Biochemist: The target is a DUF7768 domain-containing protein from Anaerovibrio, or possibly one domain of it: MTKVYVASPLRGNIKANISKAQWYARFVMEVGYLPIAPHIYFTQFLRDYIPEERDKALEMNRELLAWCDQLWVFGSFISEGMRQEINFAKEAGMTIRYFTEELEEKHDI

The binder is a nanobody, numbered sequentially along its chain, and it starts as: QVQLVESGGGLVQAGGTLKLSCAASGSISSFVMLAWYRQAPGKQRELVASILRGGFQNYADSVKGRFTISKDNAENTLYLRMNSLKPEDTAVYYCKALDFRPGELIDYWGQGTQVTVSS

Predicted complex (target, then binder):
Amino acid sequence: MTKVYVASPLRGNIKANISKAQWYARFVMEVGYLPIAPHIYFTQFLRDYIPEERDKALEMNRELLAWCDQLWVFGSFISEGMRQEINFAKEAGMTIRYFTEELEEKHDI
Amino acid sequence: QVQLVESGGGLVQAGGTLKLSCAASGSISSFVMLAWYRQAPGKQRELVASILRGGFQNYADSVKGRFTISKDNAENTLYLRMNSLKPEDTAVYYCKALDFRPGELIDYWGQGTQVTVSS
């Protein structure tokens, strides 16, 4: 089963961003892929505002991203963390797809 | 509210070809994804193929290279062309559409069409 890393913002309105990530993960599953959305999982037990806990989450995110087959990027805002994930995926030769928050695939990025 | 109606099922010999159609009561261009599922007797419903609004296609490993998903936005119809059919392809085939609404994803299902492949 193709593994898809779900990349979307966390910081800012964290509650709303987690809710959106849940929609994105559901969409990936409906397409027929395995969604990997660490920011909706790790935030269940790690606090992003605590530097040590954030650093641990980012480390675990990198391990999960390396395990995935594709990177799917959602939304118009690309955070620094997301930019690092995109750069990793490019260097690894992973398929990268970009979507709006309304799940329209973007083709001009 | 959108209704989906499948057609084109039937009995076919192994190695044969069928083309399934799924007619929508409204525009299919607004759906973020369209898909075909199947369910054999005593088995779970499984994804056969999916197509995104932008044209990206995905296939189950068991049908890859034999089946082709396509759509016609002008006719509001989803298709599944099935070549080199095998007895294990025998199932009820369902059309599915996935719609985006603020705060949720909503799916619509057809009633299904029977495909039977004789050895």

Which site are we looking at?

Structural biologist: On the target, it takes in Trp23, Arg26, Phe27, Glu30 and Val31 in helices, Trp72, Arg97 and Phe99 in strands, and the loop residues Gly32, Tyr33, Glu101 through Glu105, and His107. All structures and binding effects here are computed, not measured, and may be mistaken. Each trial edits the best design so far, the parent. The starting nanobody has no reliable placement on the target, so its contacts are unknown.

Biochemist: We begin with the binder's Phe56Gly in CDR2 and Phe100Tyr in CDR3. What happens?

Structural biologist: The pair ranks lower than the parent. One position loses its ring and the other gains a hydroxyl, but the placement stays uncertain, and we cannot separate their effects.

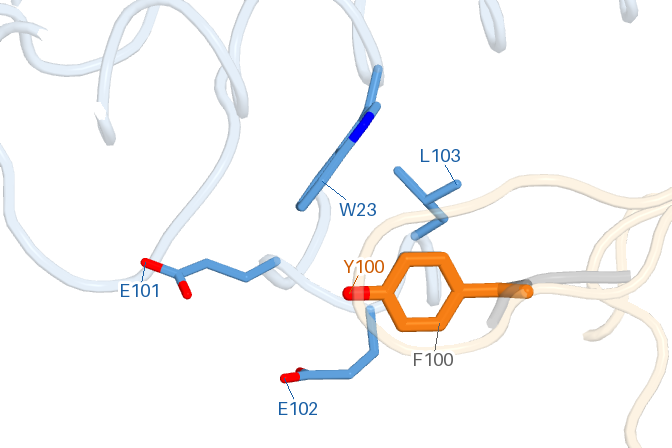
Phe100Tyr near target Trp23, Glu101, Glu102 and Leu103, with the old side chain gray, the new one orange and the target's residues blue. Each close-up shows one of several predicted models, with close polar atoms joined by dashes; the text follows the consensus of the predictions, so the two can differ.

Biochemist: What about Phe56Tyr alone, keeping the ring and adding a hydroxyl?

Structural biologist: It is predicted to bind more weakly. Neither version settles onto the target, so contacts offer no explanation.

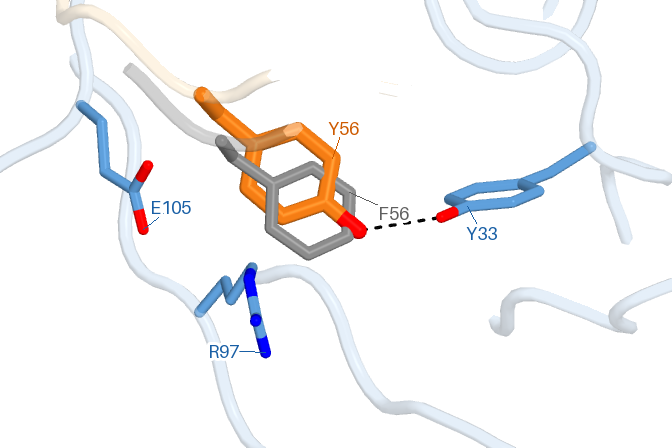
Phe56Tyr with target Tyr33, Arg97 and Glu105.

Biochemist: And a larger ring there, Phe56Trp?

Structural biologist: That ranks lower too, with no clear pose. In this background, phenylalanine is preferred to both bigger aromatics.

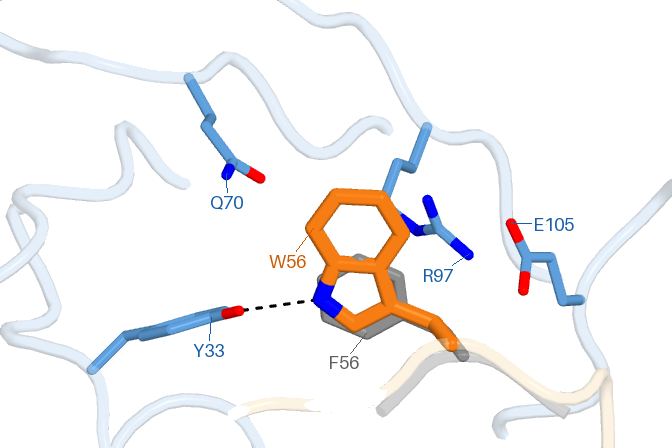
Phe56Trp beside target Tyr33, Gln70, Arg97 and Glu105.

Biochemist: Gly103Ser puts a small polar side chain into CDR3. How does it fare?

Structural biologist: Weaker binding is predicted. Glycine permits backbone shapes that serine disfavors, which might matter, but there is no dependable interface to check that against.

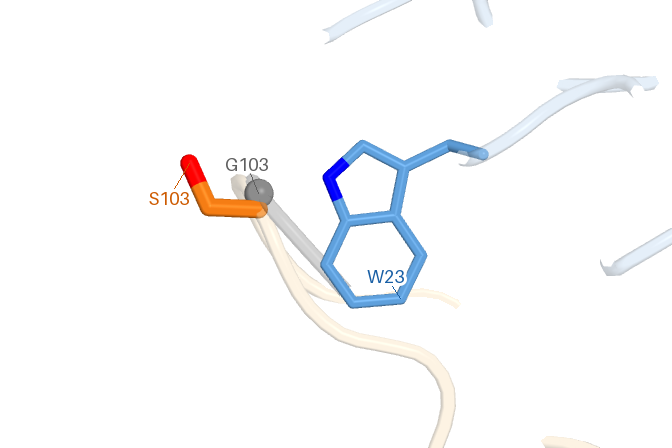
Gly103Ser and target Trp23.

Biochemist: Met33Arg replaces a hydrophobic CDR1 side chain with a positive one.

Structural biologist: The variant ranks lower. The site has several glutamates, yet this added charge does not give the nanobody a defined position.

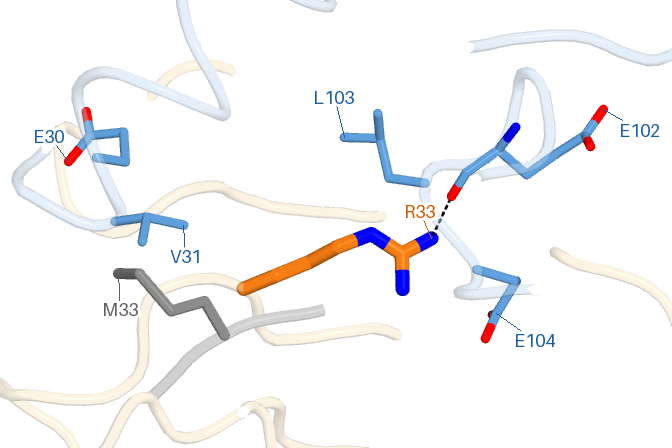
Met33Arg with target Glu30, Val31, Glu102, Leu103 and Glu104.

Biochemist: What if CDR3 gives up a negative charge, through Asp107Val?

Structural biologist: We get a design expected to bind more weakly. Valine cannot form salt bridges as aspartate can, though the uncertain pose leaves the cause open.

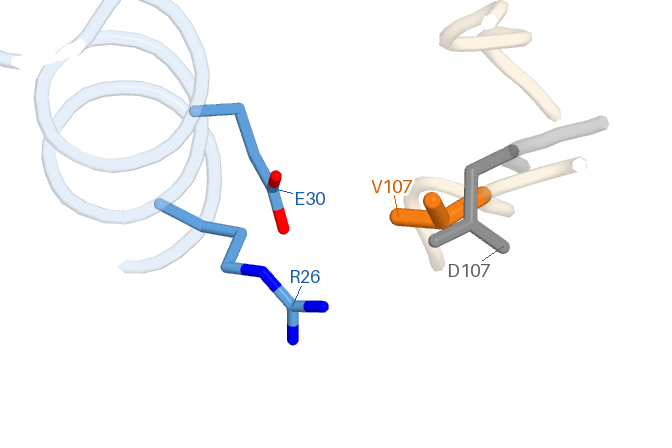
Asp107Val near target Arg26 and Glu30.

Biochemist: Next, Val32Ile enlarges a CDR1 side chain, while Phe56His makes the CDR2 ring smaller and more polar.

Structural biologist: Together they rank lower. The binding geometry is unresolved, and either edit could be responsible.

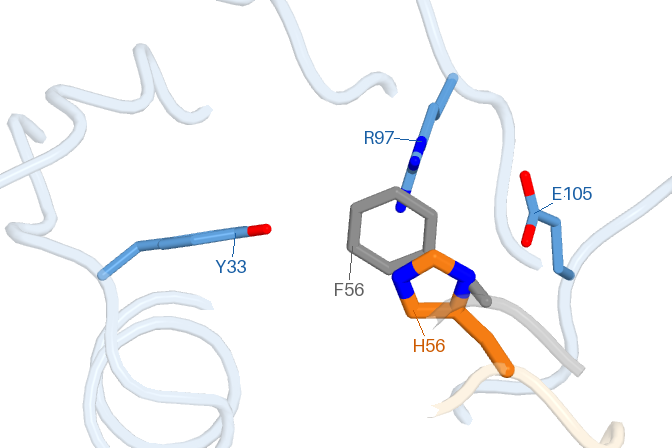
Phe56His with target Tyr33, Arg97 and Glu105.

Biochemist: How about Ser50Tyr, Gly54Asn and Asn58Lys, all in CDR2?

Structural biologist: The prediction is weaker binding. All three add bulk, but I have no trustworthy contacts to show whether crowding is the reason.

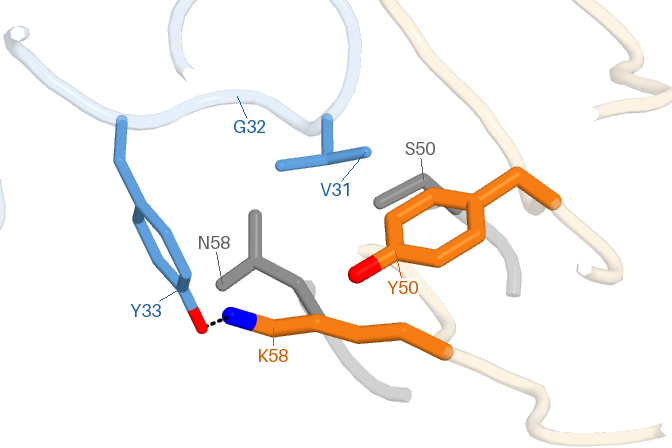
Asn58Lys and Ser50Tyr by target Val31, Gly32 and Tyr33.

Biochemist: Leu98Tyr with Phe100Ser effectively moves an aromatic ring along CDR3.

Structural biologist: That arrangement ranks below the parent, and it does not resolve where the nanobody sits.

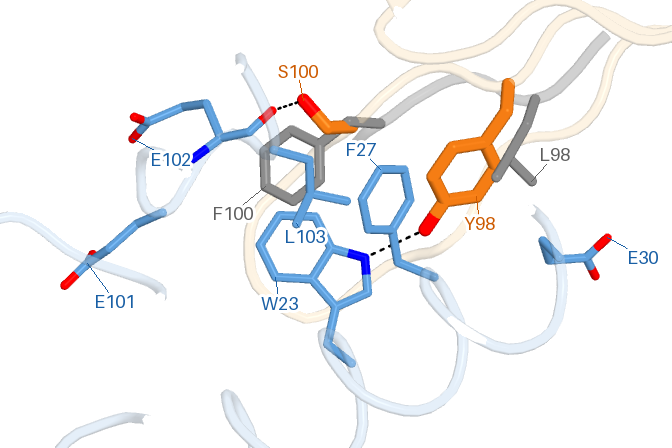
Phe100Ser and Leu98Tyr with target Trp23, Phe27, Glu30 and Glu101 through Leu103.

Biochemist: And Leu98Arg with Phe100Leu, a charge and an aliphatic side chain at those positions?

Structural biologist: This pair is also predicted to bind more weakly, with no credible interface to explain why. The starting sequence remains the parent.

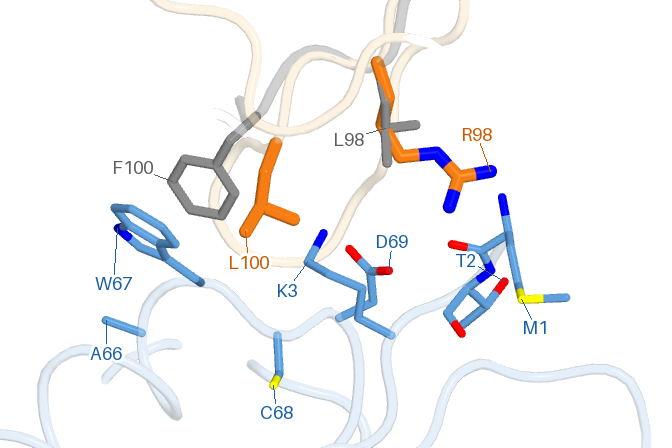
Phe100Leu and Leu98Arg, with the old binder laid onto the new pose, near target Met1 through Lys3 and Ala66 through Asp69.

Biochemist: What does Gly54Ser do on its own in CDR2?

Structural biologist: It ranks higher and becomes the parent. There is now a well-defined pose, in which Ser54 hydrogen-bonds to the target's Glu105 and rests against it. A hydroxyl is a good partner for a carboxylate, and serine may also restrain the loop. Since this is a lone edit, the gain belongs to it.

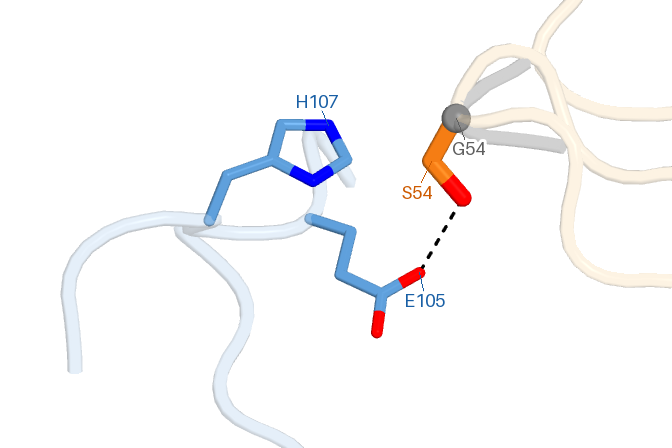
Gly54Ser with target Glu105 and His107.

Biochemist: Now Phe56Thr, Phe100Trp and Leu105Asp together. What do the old residues touch?

Structural biologist: The binder's Phe56 lies against target Tyr33 and Arg97, its Phe100 against Trp23, Glu102 and Leu103, and its Leu105 against Arg26 and Phe27. The variant ranks far lower, and the defined pose is gone. Removing one ring, enlarging another and putting a charge beside Phe27 could each disturb the packing.

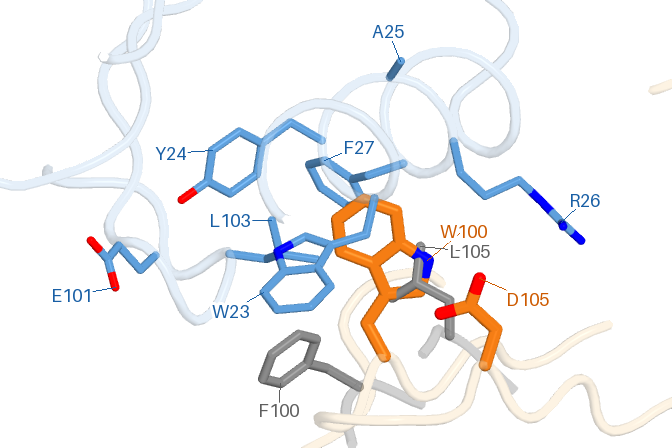
Phe100Trp and Leu105Asp, with the variant laid onto the earlier design's pose, near target Trp23 through Phe27, Glu101 and Leu103.

Biochemist: What about Leu52Pro with Asn58Gly, in CDR2?

Structural biologist: Leu52 nestles against target Phe27, Val31 and Phe99. Asn58 hydrogen-bonds to the target's Val31 backbone and to Tyr33, which it also leans on. With both replaced, predicted binding is much weaker and the placement becomes uncertain. Proline may distort the loop and cover that hydrophobic patch poorly, while glycine has no side chain for those hydrogen bonds.

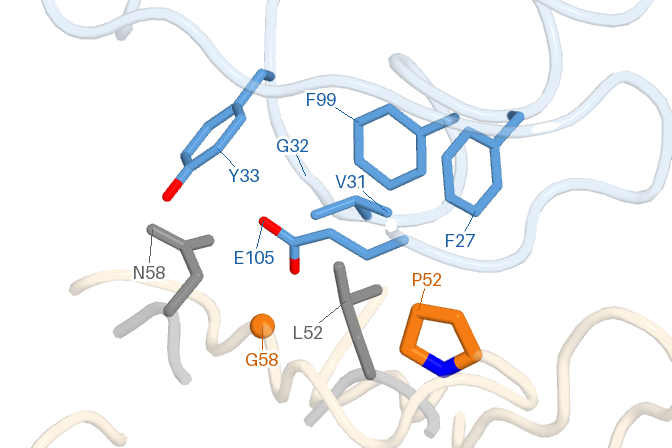
Leu52Pro and Asn58Gly with target Phe27, Val31, Gly32, Tyr33, Phe99 and Glu105.

Biochemist: Suppose we bring in aromatics, with Asn58Phe and, in CDR3, Glu104Trp?

Structural biologist: Asn58 has the hydrogen bonds I just described, and the binder's Glu104 only grazes target Trp23. This design ranks far lower and has no reliable pose. Phenylalanine cannot replace the amide's hydrogen bonds, so, as with glycine, their loss is a plausible cause. Still, position 58 never changes alone, and the tryptophan could contribute.

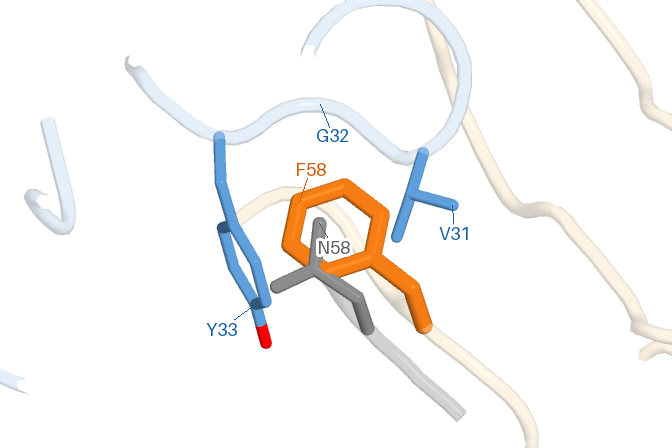
Asn58Phe beside target Val31, Gly32 and Tyr33.

Biochemist: Then there is Arg53Lys in CDR2 with Leu105Phe in CDR3.

Structural biologist: Arg53 lies along the target's Glu104 and forms a salt bridge with it, while Leu105 contacts Arg26 and Phe27. The variant is predicted to bind much more tightly, and both edits carry forward. Lys53 preserves the contact and the salt bridge. Phe105 keeps leucine's partners and also reaches target Trp23 and Leu103. A broad ring probably covers this aromatic, hydrophobic surface better, although the trial does not isolate it from the lysine.

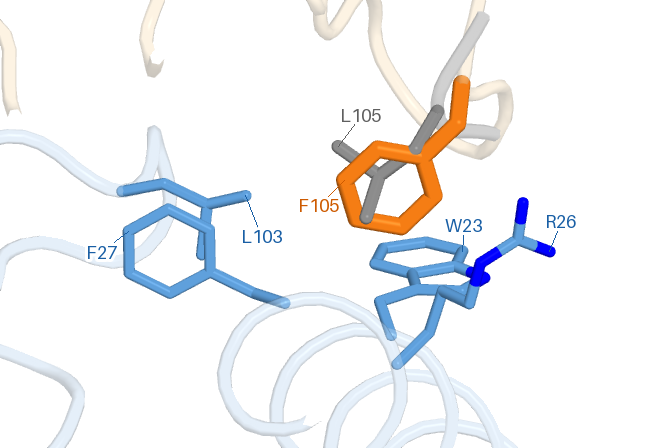
Leu105Phe with target Trp23, Arg26, Phe27 and Leu103.

Biochemist: How do Met33Val in CDR1 and Ser50Ala and Gln57Thr in CDR2 compare with that parent?

Structural biologist: Met33 touches target Glu30 and Val31, Ser50 hydrogen-bonds to the Val31 backbone, and Gln57 has no consistent partner. The combination ranks far higher, making it the new parent. Val33 sits against Phe27 and Glu30, Ala50 trades the hydrogen bond for packing against Val31, and Thr57 likewise makes no lasting contact. Elsewhere, the binder's Phe56 gains target Trp72, while Leu52 loses Val31. Compact nonpolar side chains may let the surfaces seat better, but no single edit can take the credit.

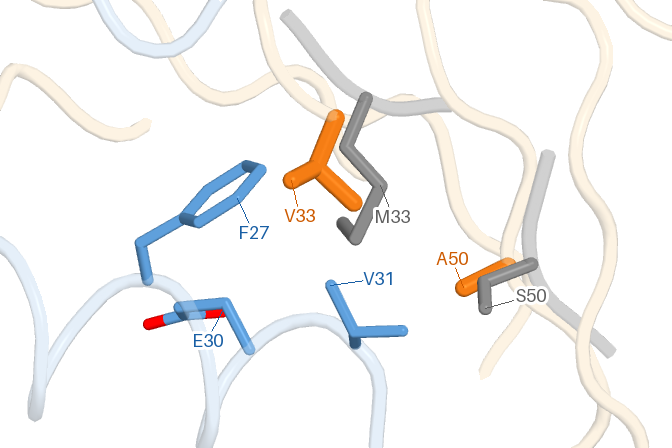
Met33Val and Ser50Ala with target Phe27, Glu30 and Val31.

Biochemist: And Leu98Phe with Phe100Tyr, in CDR3?

Structural biologist: Leu98 rests on target Glu30, and Phe100 on Trp23, Glu102 and Leu103. Much weaker binding is predicted, so the parent stays. Phe98 contacts Arg26 as well as Glu30, and Tyr100 keeps the same neighbors. However, the binder's Phe105 loses Phe27 and Leu103, and its Phe56 loses Trp72. The extra bulk seems to shift the fit, gaining a local contact at the expense of hydrophobic packing elsewhere.

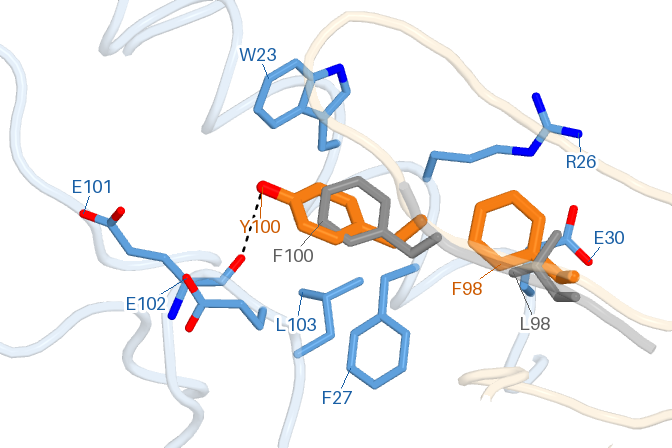
Phe100Tyr and Leu98Phe with target Trp23, Arg26, Phe27, Glu30 and Glu101 through Leu103.

Biochemist: Which design is best overall?

Structural biologist: The one carrying Met33Val, Ser50Ala, Arg53Lys, Gly54Ser, Gln57Thr and Leu105Phe. It ranks far above the start and has a confidently predicted interface: QVQLVESGGGLVQAGGTLKLSCAASGSISSFVVLAWYRQAPGKQRELVAAILKSGFTNYADSVKGRFTISKDNAENTLYLRMNSLKPEDTAVYYCKALDFRPGEFIDYWGQGTQVTVSS

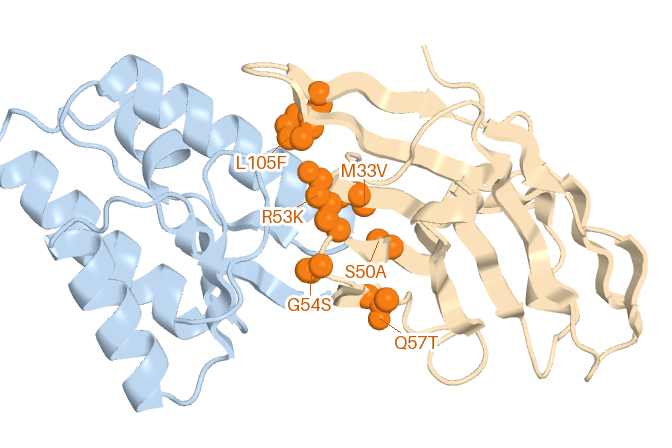
The whole final complex, with the target pale blue, the binder pale orange and the side chains that differ from the start as orange spheres.

Biochemist: So what does this target want from a binder?

Structural biologist: The predictions favor nonpolar cover for the target's Trp23, Phe27, Val31, Phe99 and Leu103. The binder supplies it with phenylalanines at 100 and 105, leucine at 52, and compact Val32, Val33 and Ala50. Its Phe56 adds a ring against target Tyr33, Trp72 and Arg97, and Leu98 packs against Glu30.

Around that core, they favor matched polar partners: Ser54 for target Glu105, Lys53 for target Glu104, and Asn58 for Tyr33 and the Val31 backbone. The binder's Lys96 and Asp107 form salt bridges with Glu30 and Arg26 respectively, though each also lies near a like charge.

As for what to avoid, lone edits argue against tyrosine or tryptophan at 56, arginine at 33, serine at 103 and valine at 107, all in the starting background. Combined edits suggest, less directly, avoiding proline at 52, aspartate at 105, larger side chains at 98 and 100, and loss of the amide at 58.